Engineer: The target is a bacterial YozE SAM-like domain-containing protein. Its site spans helices and loops, mixing aromatic and charged side chains.

Target sequence: MFEGEIQSCATRFHELLALDHSQREPWGSRHGLAFATYALQHPGAFPAATLDRSWIALHRIYGCGDDPGRVFERFRREGNRARWDSPPRPTPPEQFPRVTIADLANFEAETYAEMLDQWARATLDWYEKRKT

Starting minibinder, our first template: SENADERVYKEALDEFDMFIEHFKKFVRERGKFDEEVERIVRKRFDRVLQFVALMGVDDEFLERLEEMFEELVEFYRRRFSQ

Predicted starting complex, target first:
Amino acid sequence: MFEGEIQSCATRFHELLALDHSQREPWGSRHGLAFATYALQHPGAFPAATLDRSWIALHRIYGCGDDPGRVFERFRREGNRARWDSPPRPTPPEQFPRVTIADLANFEAETYAEMLDQWARATLDWYEKRKT
Amino acid sequence: SENADERVYKEALDEFDMFIEHFKKFVRERGKFDEEVERIVRKRFDRVLQFVALMGVDDEFLERLEEMFEELVEFYRRRFSQ
Repeated sequence: MFEGEIQSCATRFHELLALDHSQREPWGSRHGLAFATYALQHPGAFPAATLDRSWIALHRIYGCGDDPGRVFERFRREGNRARWDSPPRPTPPEQFPRVTIADLANFEAETYAEMLDQWARATLDWYEKRKT
Repeated sequence: SENADERVYKEALDEFDMFIEHFKKFVRERGKFDEEVERIVRKRFDRVLQFVALMGVDDEFLERLEEMFEELVEFYRRRFSQ
């Protein structure tokens, strides 16, 4: 079960990435948010710079209410020169996160935006060690 | 196995390569490369660059991807202007 869940998350992530290749909504415009959320839940698999930007993305969008499109556009435009008014990325908790990519079911078009939003918010709360 | 930095650059290249394959397919299916087609592929490319920038690759790498994209756009502009 534990090993199956780990393999399932990675397999599910690659399936989600493949949906973006279709250039279809609602998946394509949310690709960066999905990636940021996944990376923060798998910190051993990504470099610190990736994790720090992913953290900033979630913190700005869900902690500060910034427009997602503008956050990702700023990453593209400013690159490593950007200075963000966000706290440093916390150490991830030891406990398993309550919401993972496995909970996004089959990435169905009608529910994807809401489920991704729930997953991203839960990930921010998990890093900030908030009870929900 | 690869270190985390090499993995990120490999993922970025894979995203770019898949975009290029979809770009070529899109142009082939349309049979033309006019202002509307170019606007669409540029919007799609900007989305790819936003994603790759999030991965934390260096700015020089992003610039190289842009250069490769612009060369392909110029190629299609010339091919369909004749």

How do they meet?

Analyst: All structures and outcomes here are computed predictions, without experimental confirmation. The binder's second helix lies against target Phe35, Phe72 and Phe75. Its first helix reaches target His21 and Pro47, and its third, target Arg76.

Engineer: What happens with glycine in place of Ala53 and glutamine in place of Glu66?

Analyst: Computed binding goes down, with no reliable placement of the binder. In the template, Ala53 rests against target Phe75 and Glu66 pairs with target Arg76. A more flexible helix or the missing charge could be responsible.

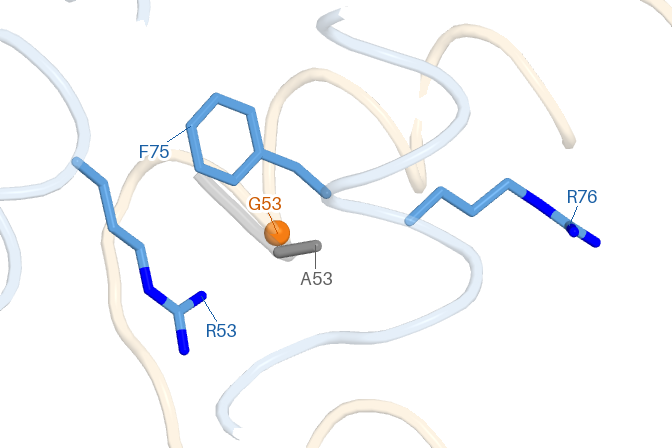
Glycine (new, orange) in place of Ala53 (old, gray), with target Arg53, Phe75 and Arg76 in blue. Dashes in these pictures mark polar contacts in a single prediction; the text counts only contacts that most of the models share.

Engineer: And histidine in place of Leu54, on the second helix?

Analyst: It underperforms in silico, and its docking is uncertain. Leu54 sits among target Phe35, Ala36, Phe72 and Phe75, a greasy pocket that probably suits a polar ring poorly.

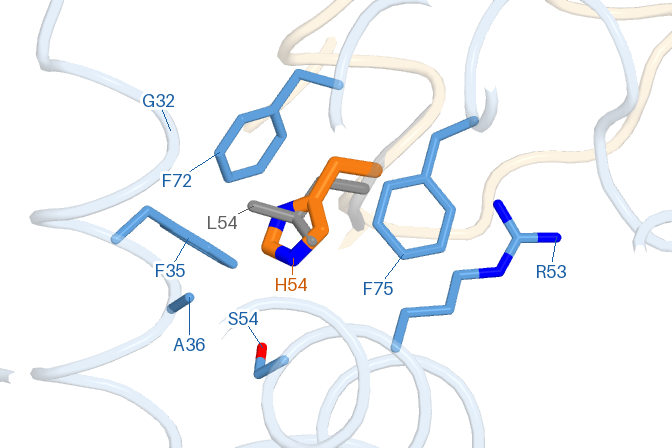
Histidine in place of Leu54, with target Phe35, Phe72 and Phe75.

Engineer: What about tyrosine in place of Arg47 and leucine in place of Met55?

Analyst: The modelled interaction gets much stronger, making this the template. Tyr47 gives up arginine's salt bridge to target Glu25, stays against Gly28 and Ser29, and adds His31. Binder Lys43 takes over the bridge, while Leu55 keeps methionine's contacts with target Phe35 and Thr50. The flat ring may fit well over those small residues, but either mutation could contribute.

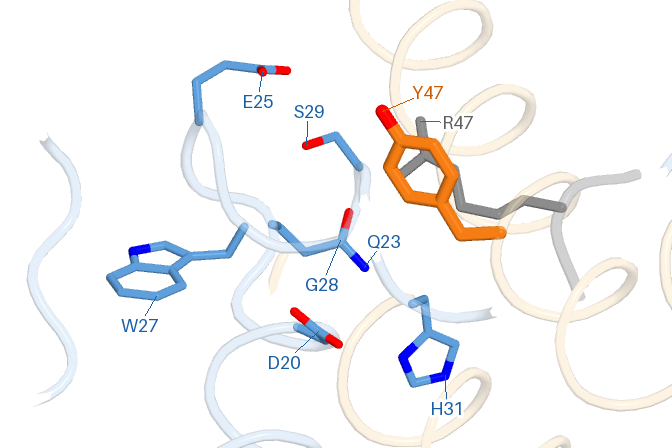
Tyrosine in place of Arg47, with target Glu25, Gly28, Ser29 and His31.

Engineer: How do proline in place of Lys43 and leucine in place of Phe51 fare?

Analyst: Computed binding goes down. The bridge to target Glu25 disappears, and Leu51 touches target His31 and Phe35 but no longer Leu17. Proline may also distort the second helix.

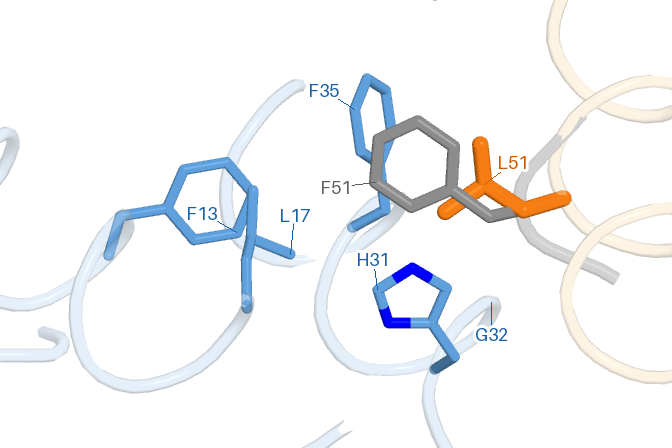
Leucine in place of Phe51, with target Leu17, His31 and Phe35.

Engineer: Leucine in place of Glu15, with glycine in place of Ala53?

Analyst: That variant underperforms badly in silico. On the first helix, Leu15 still touches target His31 but cannot make glutamate's hydrogen bonds to it and His21. Gly53 keeps its backbone bond to target Arg53 but loses Phe75. Both losses may matter.

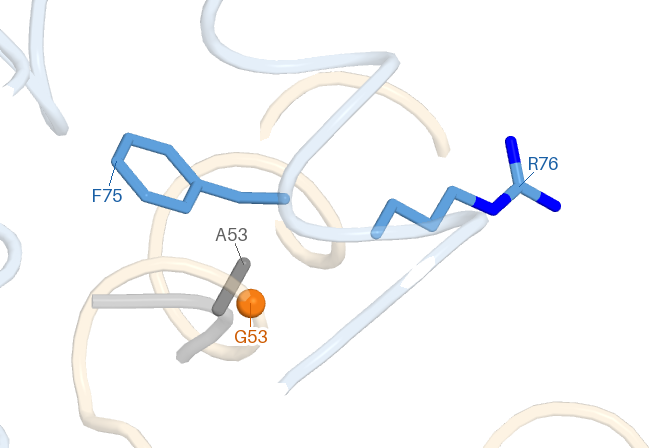
Glycine in place of Ala53, with target Phe75 and Arg76.

Engineer: What comes of threonine in place of Ile40 and lysine in place of Tyr47?

Analyst: The modelled interaction gets far weaker. Neither new side chain holds a lasting contact. Ile40 only grazes target Gln23, whereas Tyr47 covers target Gly28, Ser29 and His31, so losing the ring seems the likelier cause.

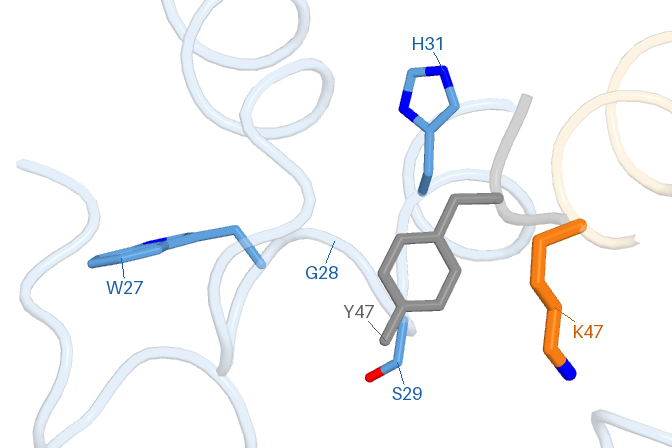
Lysine in place of Tyr47, with target Gly28, Ser29 and His31.

Engineer: And alanine in place of Gly56, in the loop after the second helix?

Analyst: Computed binding goes up, and this becomes the template. Glycine merely brushes target Arg53, while alanine settles against both Ala49 and Arg53. Binder Leu62 also gains contact with target Arg76. The methyl probably fills a small gap and may steady the loop.

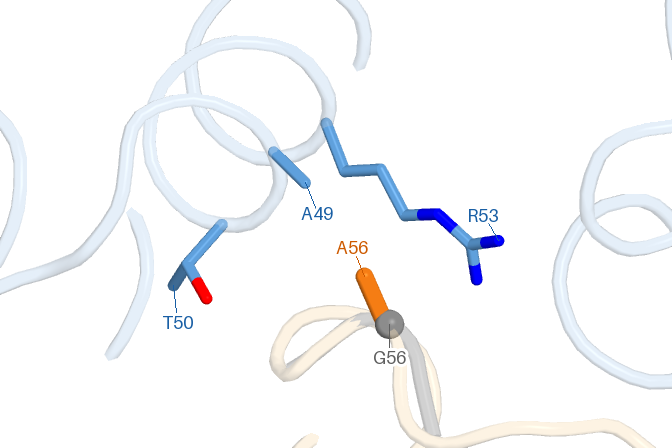
Alanine in place of Gly56, with target Ala49, Thr50 and Arg53.

Engineer: Tyrosine in place of Asp59, on the third helix?

Analyst: Computed binding holds about level, so the template stays. A salt bridge to target Arg81 gives way to glancing contacts with Arg76 and Arg77, suggesting the bridge is dispensable.

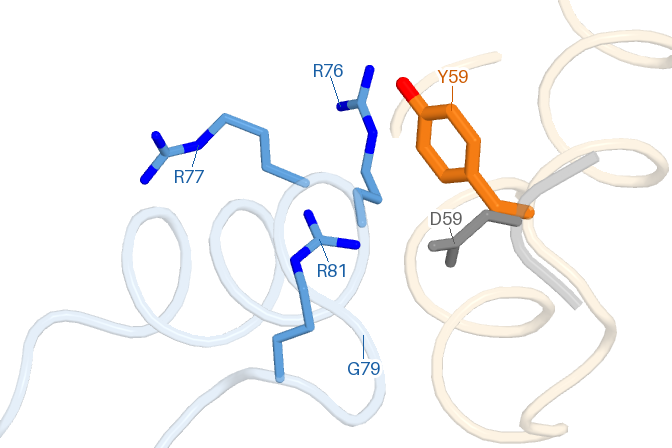
Tyrosine in place of Asp59, with target Arg76, Arg77 and Arg81.

Engineer: What about asparagine in place of Val8 and alanine in place of Glu15?

Analyst: Computed binding goes down sharply. Val8 rests on target Pro47, which the polar asparagine only skims, and Ala15 loses the hydrogen bonds to target His21 and His31. The first helix probably loosens at both points.

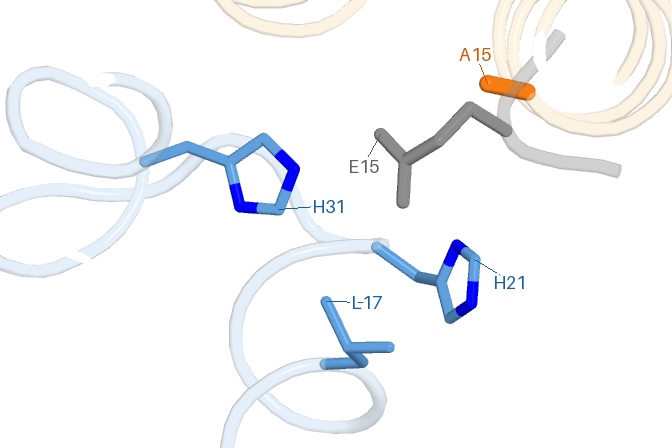
Alanine in place of Glu15, with target Leu17, His21 and His31.

Engineer: Aspartate in place of Ala4?

Analyst: The modelled interaction is essentially unchanged, and the mutation is not kept. Either side chain touches target Pro47, so this end of the first helix seems to tolerate a charge.

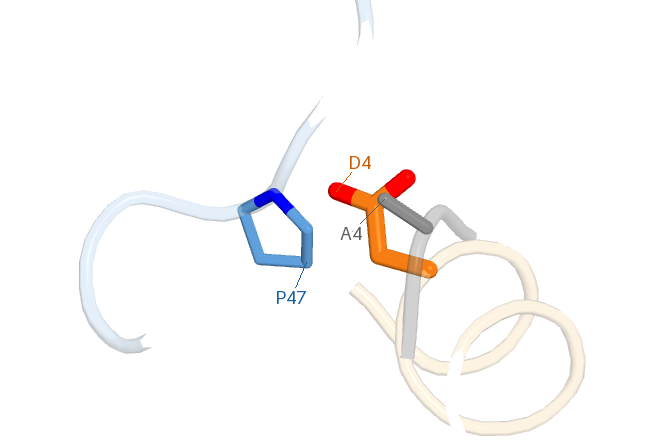
Aspartate in place of Ala4, with target Pro47.

Engineer: How about aspartate in place of Glu15 and glutamate in place of Ala56?

Analyst: The variant roughly matches the template in silico without replacing it. Asp15 preserves the hydrogen bonds to both target histidines, so a shorter acid apparently serves. Glu56 stays against target Ala49, trading contact with Arg53 for a hydrogen bond to Asn80.

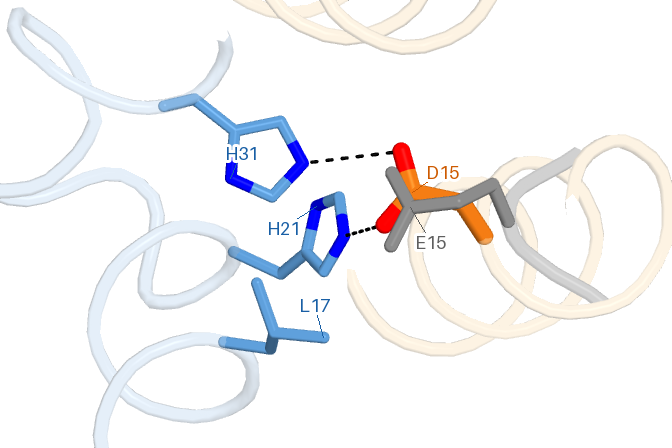
Aspartate in place of Glu15, with target Leu17, His21 and His31.

Engineer: Phenylalanine in place of His22, with aspartate in place of Gln50?

Analyst: Computed binding hardly moves, and the template stands. Binder position 22 shifts from target His21 to Gln23. Asp50 gains a salt bridge to target Arg76, but binder Lys43 and Arg44 lose theirs to target Glu25, so the effects may cancel.

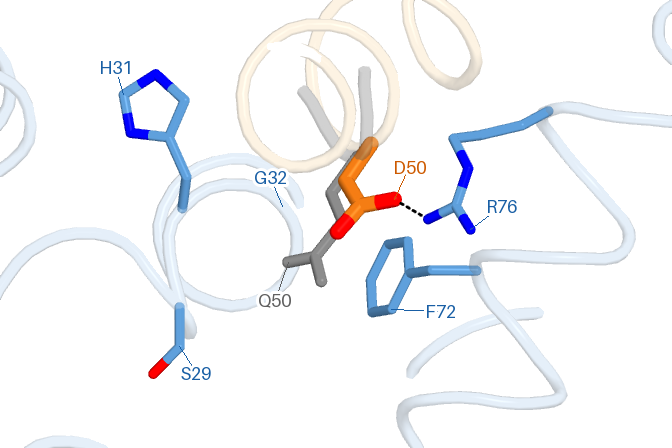
Aspartate in place of Gln50, with target Phe72 and Arg76.

Engineer: What does methionine in place of Arg44 do on the second helix?

Analyst: The modelled interaction gets weaker. Methionine still touches target Gln23 but loses arginine's salt bridge to Glu25 and hydrogen bonds to the backbone of Arg24 and Trp27. This target loop appears to favor a hydrogen-bonding partner.

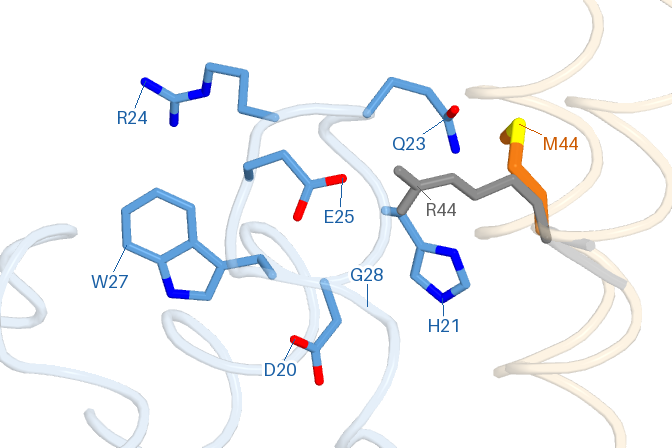
Methionine in place of Arg44, with target Gln23, Arg24, Glu25 and Trp27.

Engineer: And tyrosine in place of Ala53 plus glutamate in place of Leu54?

Analyst: The pair underperforms severely in silico, leaving no trustworthy arrangement of the complex. Burying a charge in leucine's aromatic pocket is probably costly, and tyrosine may crowd alanine's spot beside target Arg53.

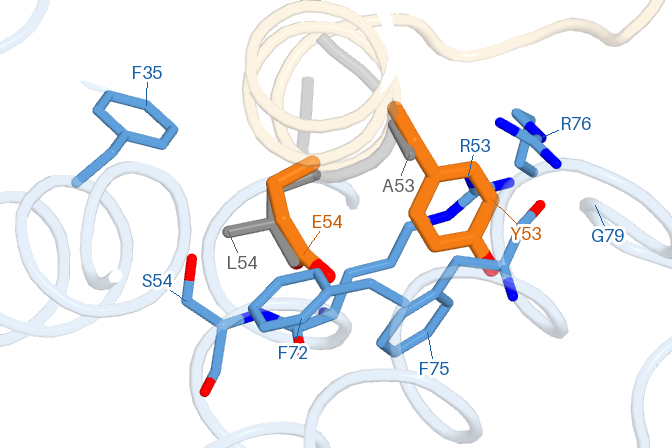
Glutamate in place of Leu54 and tyrosine in place of Ala53, overlaid on the template's pose, with target Phe35, Phe72 and Phe75.

Engineer: Leucine in place of His22, with glutamine in place of Tyr47?

Analyst: Computed binding goes far down. Leu22 retains contact with target His21, but Gln47 keeps only target Gly28, losing Ser29. Binder Arg44 also lets go of target Glu25 and Trp27. This again hints that the ring matters, without isolating it.

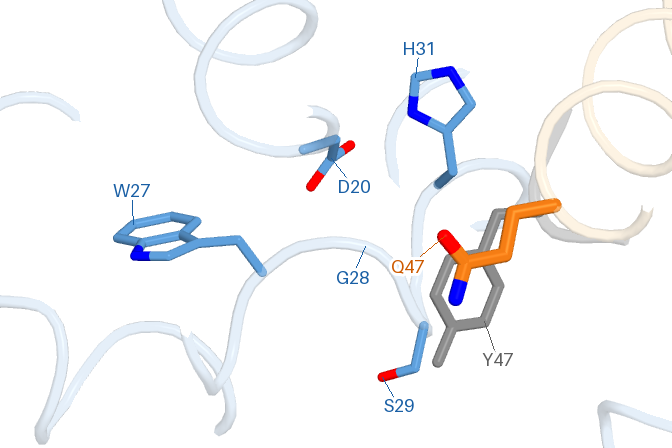
Glutamine in place of Tyr47, with target Trp27, Gly28 and Ser29.

Engineer: What about serine in place of Phe19 and tyrosine in place of Arg44?

Analyst: This variant outperforms in silico and becomes the template. Tyr44 forfeits the salt bridge to target Glu25, but keeps the backbone bonds to Arg24 and Trp27 and lies against Asp20 and Trp27 as well as Gln23. Binder position 19 only grazes target His21 either way, so tyrosine is the likelier contributor, though serine may help.

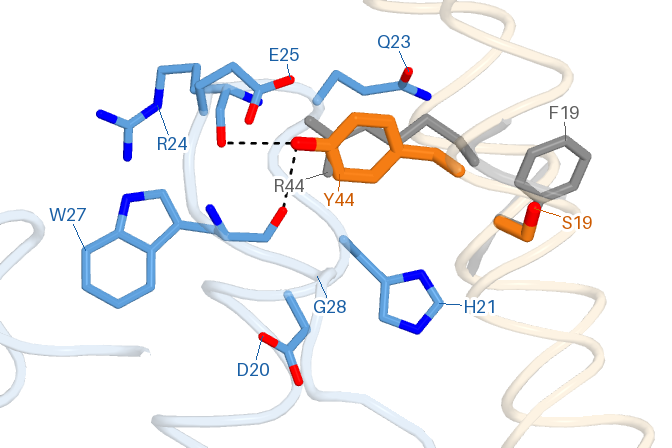
Tyrosine in place of Arg44 and serine in place of Phe19, with target Asp20, His21, Gln23, Arg24 and Trp27.

Engineer: Asparagine in place of His22, with leucine in place of Ala56?

Analyst: The modelled interaction gets much weaker. Asn22 adds a hydrogen bond to the backbone of target His21, but Leu56 loses target Ala49 and scarcely reaches Arg53. Binder Tyr44 also loses both backbone bonds. Leucine may fit the loop poorly, though either mutation could shift the binder.

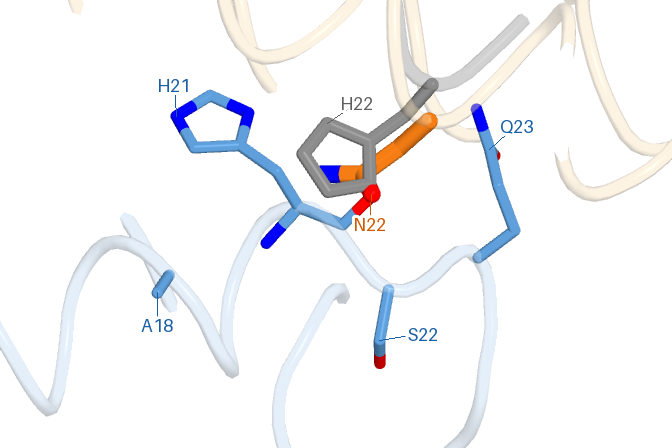
Asparagine in place of His22, with target His21, Ser22 and Gln23.

Engineer: And glutamate in place of Gln50 with methionine in place of Leu62?

Analyst: Computed binding stays about the same, and neither is kept. Glu50 remains against target Phe72 without glutamine's bond to the Gly32 backbone, and Met62 drops a faint contact with target Arg76. Neither lost contact seems essential.

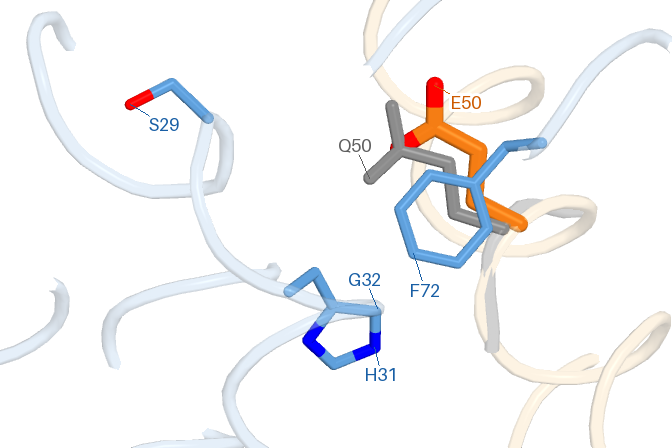
Glutamate in place of Gln50, with target Gly32 and Phe72.

Engineer: Which design is best overall?

Analyst: The template carrying Ser19, Tyr44, Tyr47, Leu55 and Ala56. It far outperforms the start in silico, with a confidently predicted interface.

Its sequence: SENADERVYKEALDEFDMSIEHFKKFVRERGKFDEEVERIVRKYFDYVLQFVALLAVDDEFLERLEEMFEELVEFYRRRFSQ

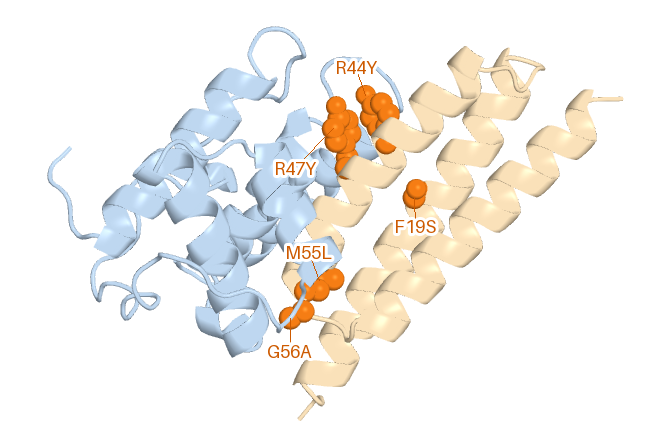
The final complex, with the target pale blue, the binder pale orange and side chains that differ from the start as orange spheres.

Engineer: What does this target want from a binder?

Analyst: The predictions favor a hydrophobic core on the second helix, with Leu54 in the pocket of target Phe35, Phe72 and Phe75, flanked by binder Phe51, Ala53 and Leu55. They favor a small alanine at binder position 56, a ring at 47 over target Gly28 and Ser29, and a side chain at 44 that both packs and hydrogen-bonds to the target loop. On the first helix, they favor an acid at 15 for the target histidines and valine at 8 against target Pro47. Several of these preferences rest on paired mutations.

Binder positions 4, 50, 59 and 62 look more tolerant. The predictions argue against polar or charged residues at 54 and methionine at 44 and, less directly, against flexible polar chains at 47, nonpolar ones at 15, leucine at 56, and glycine or proline within the second helix.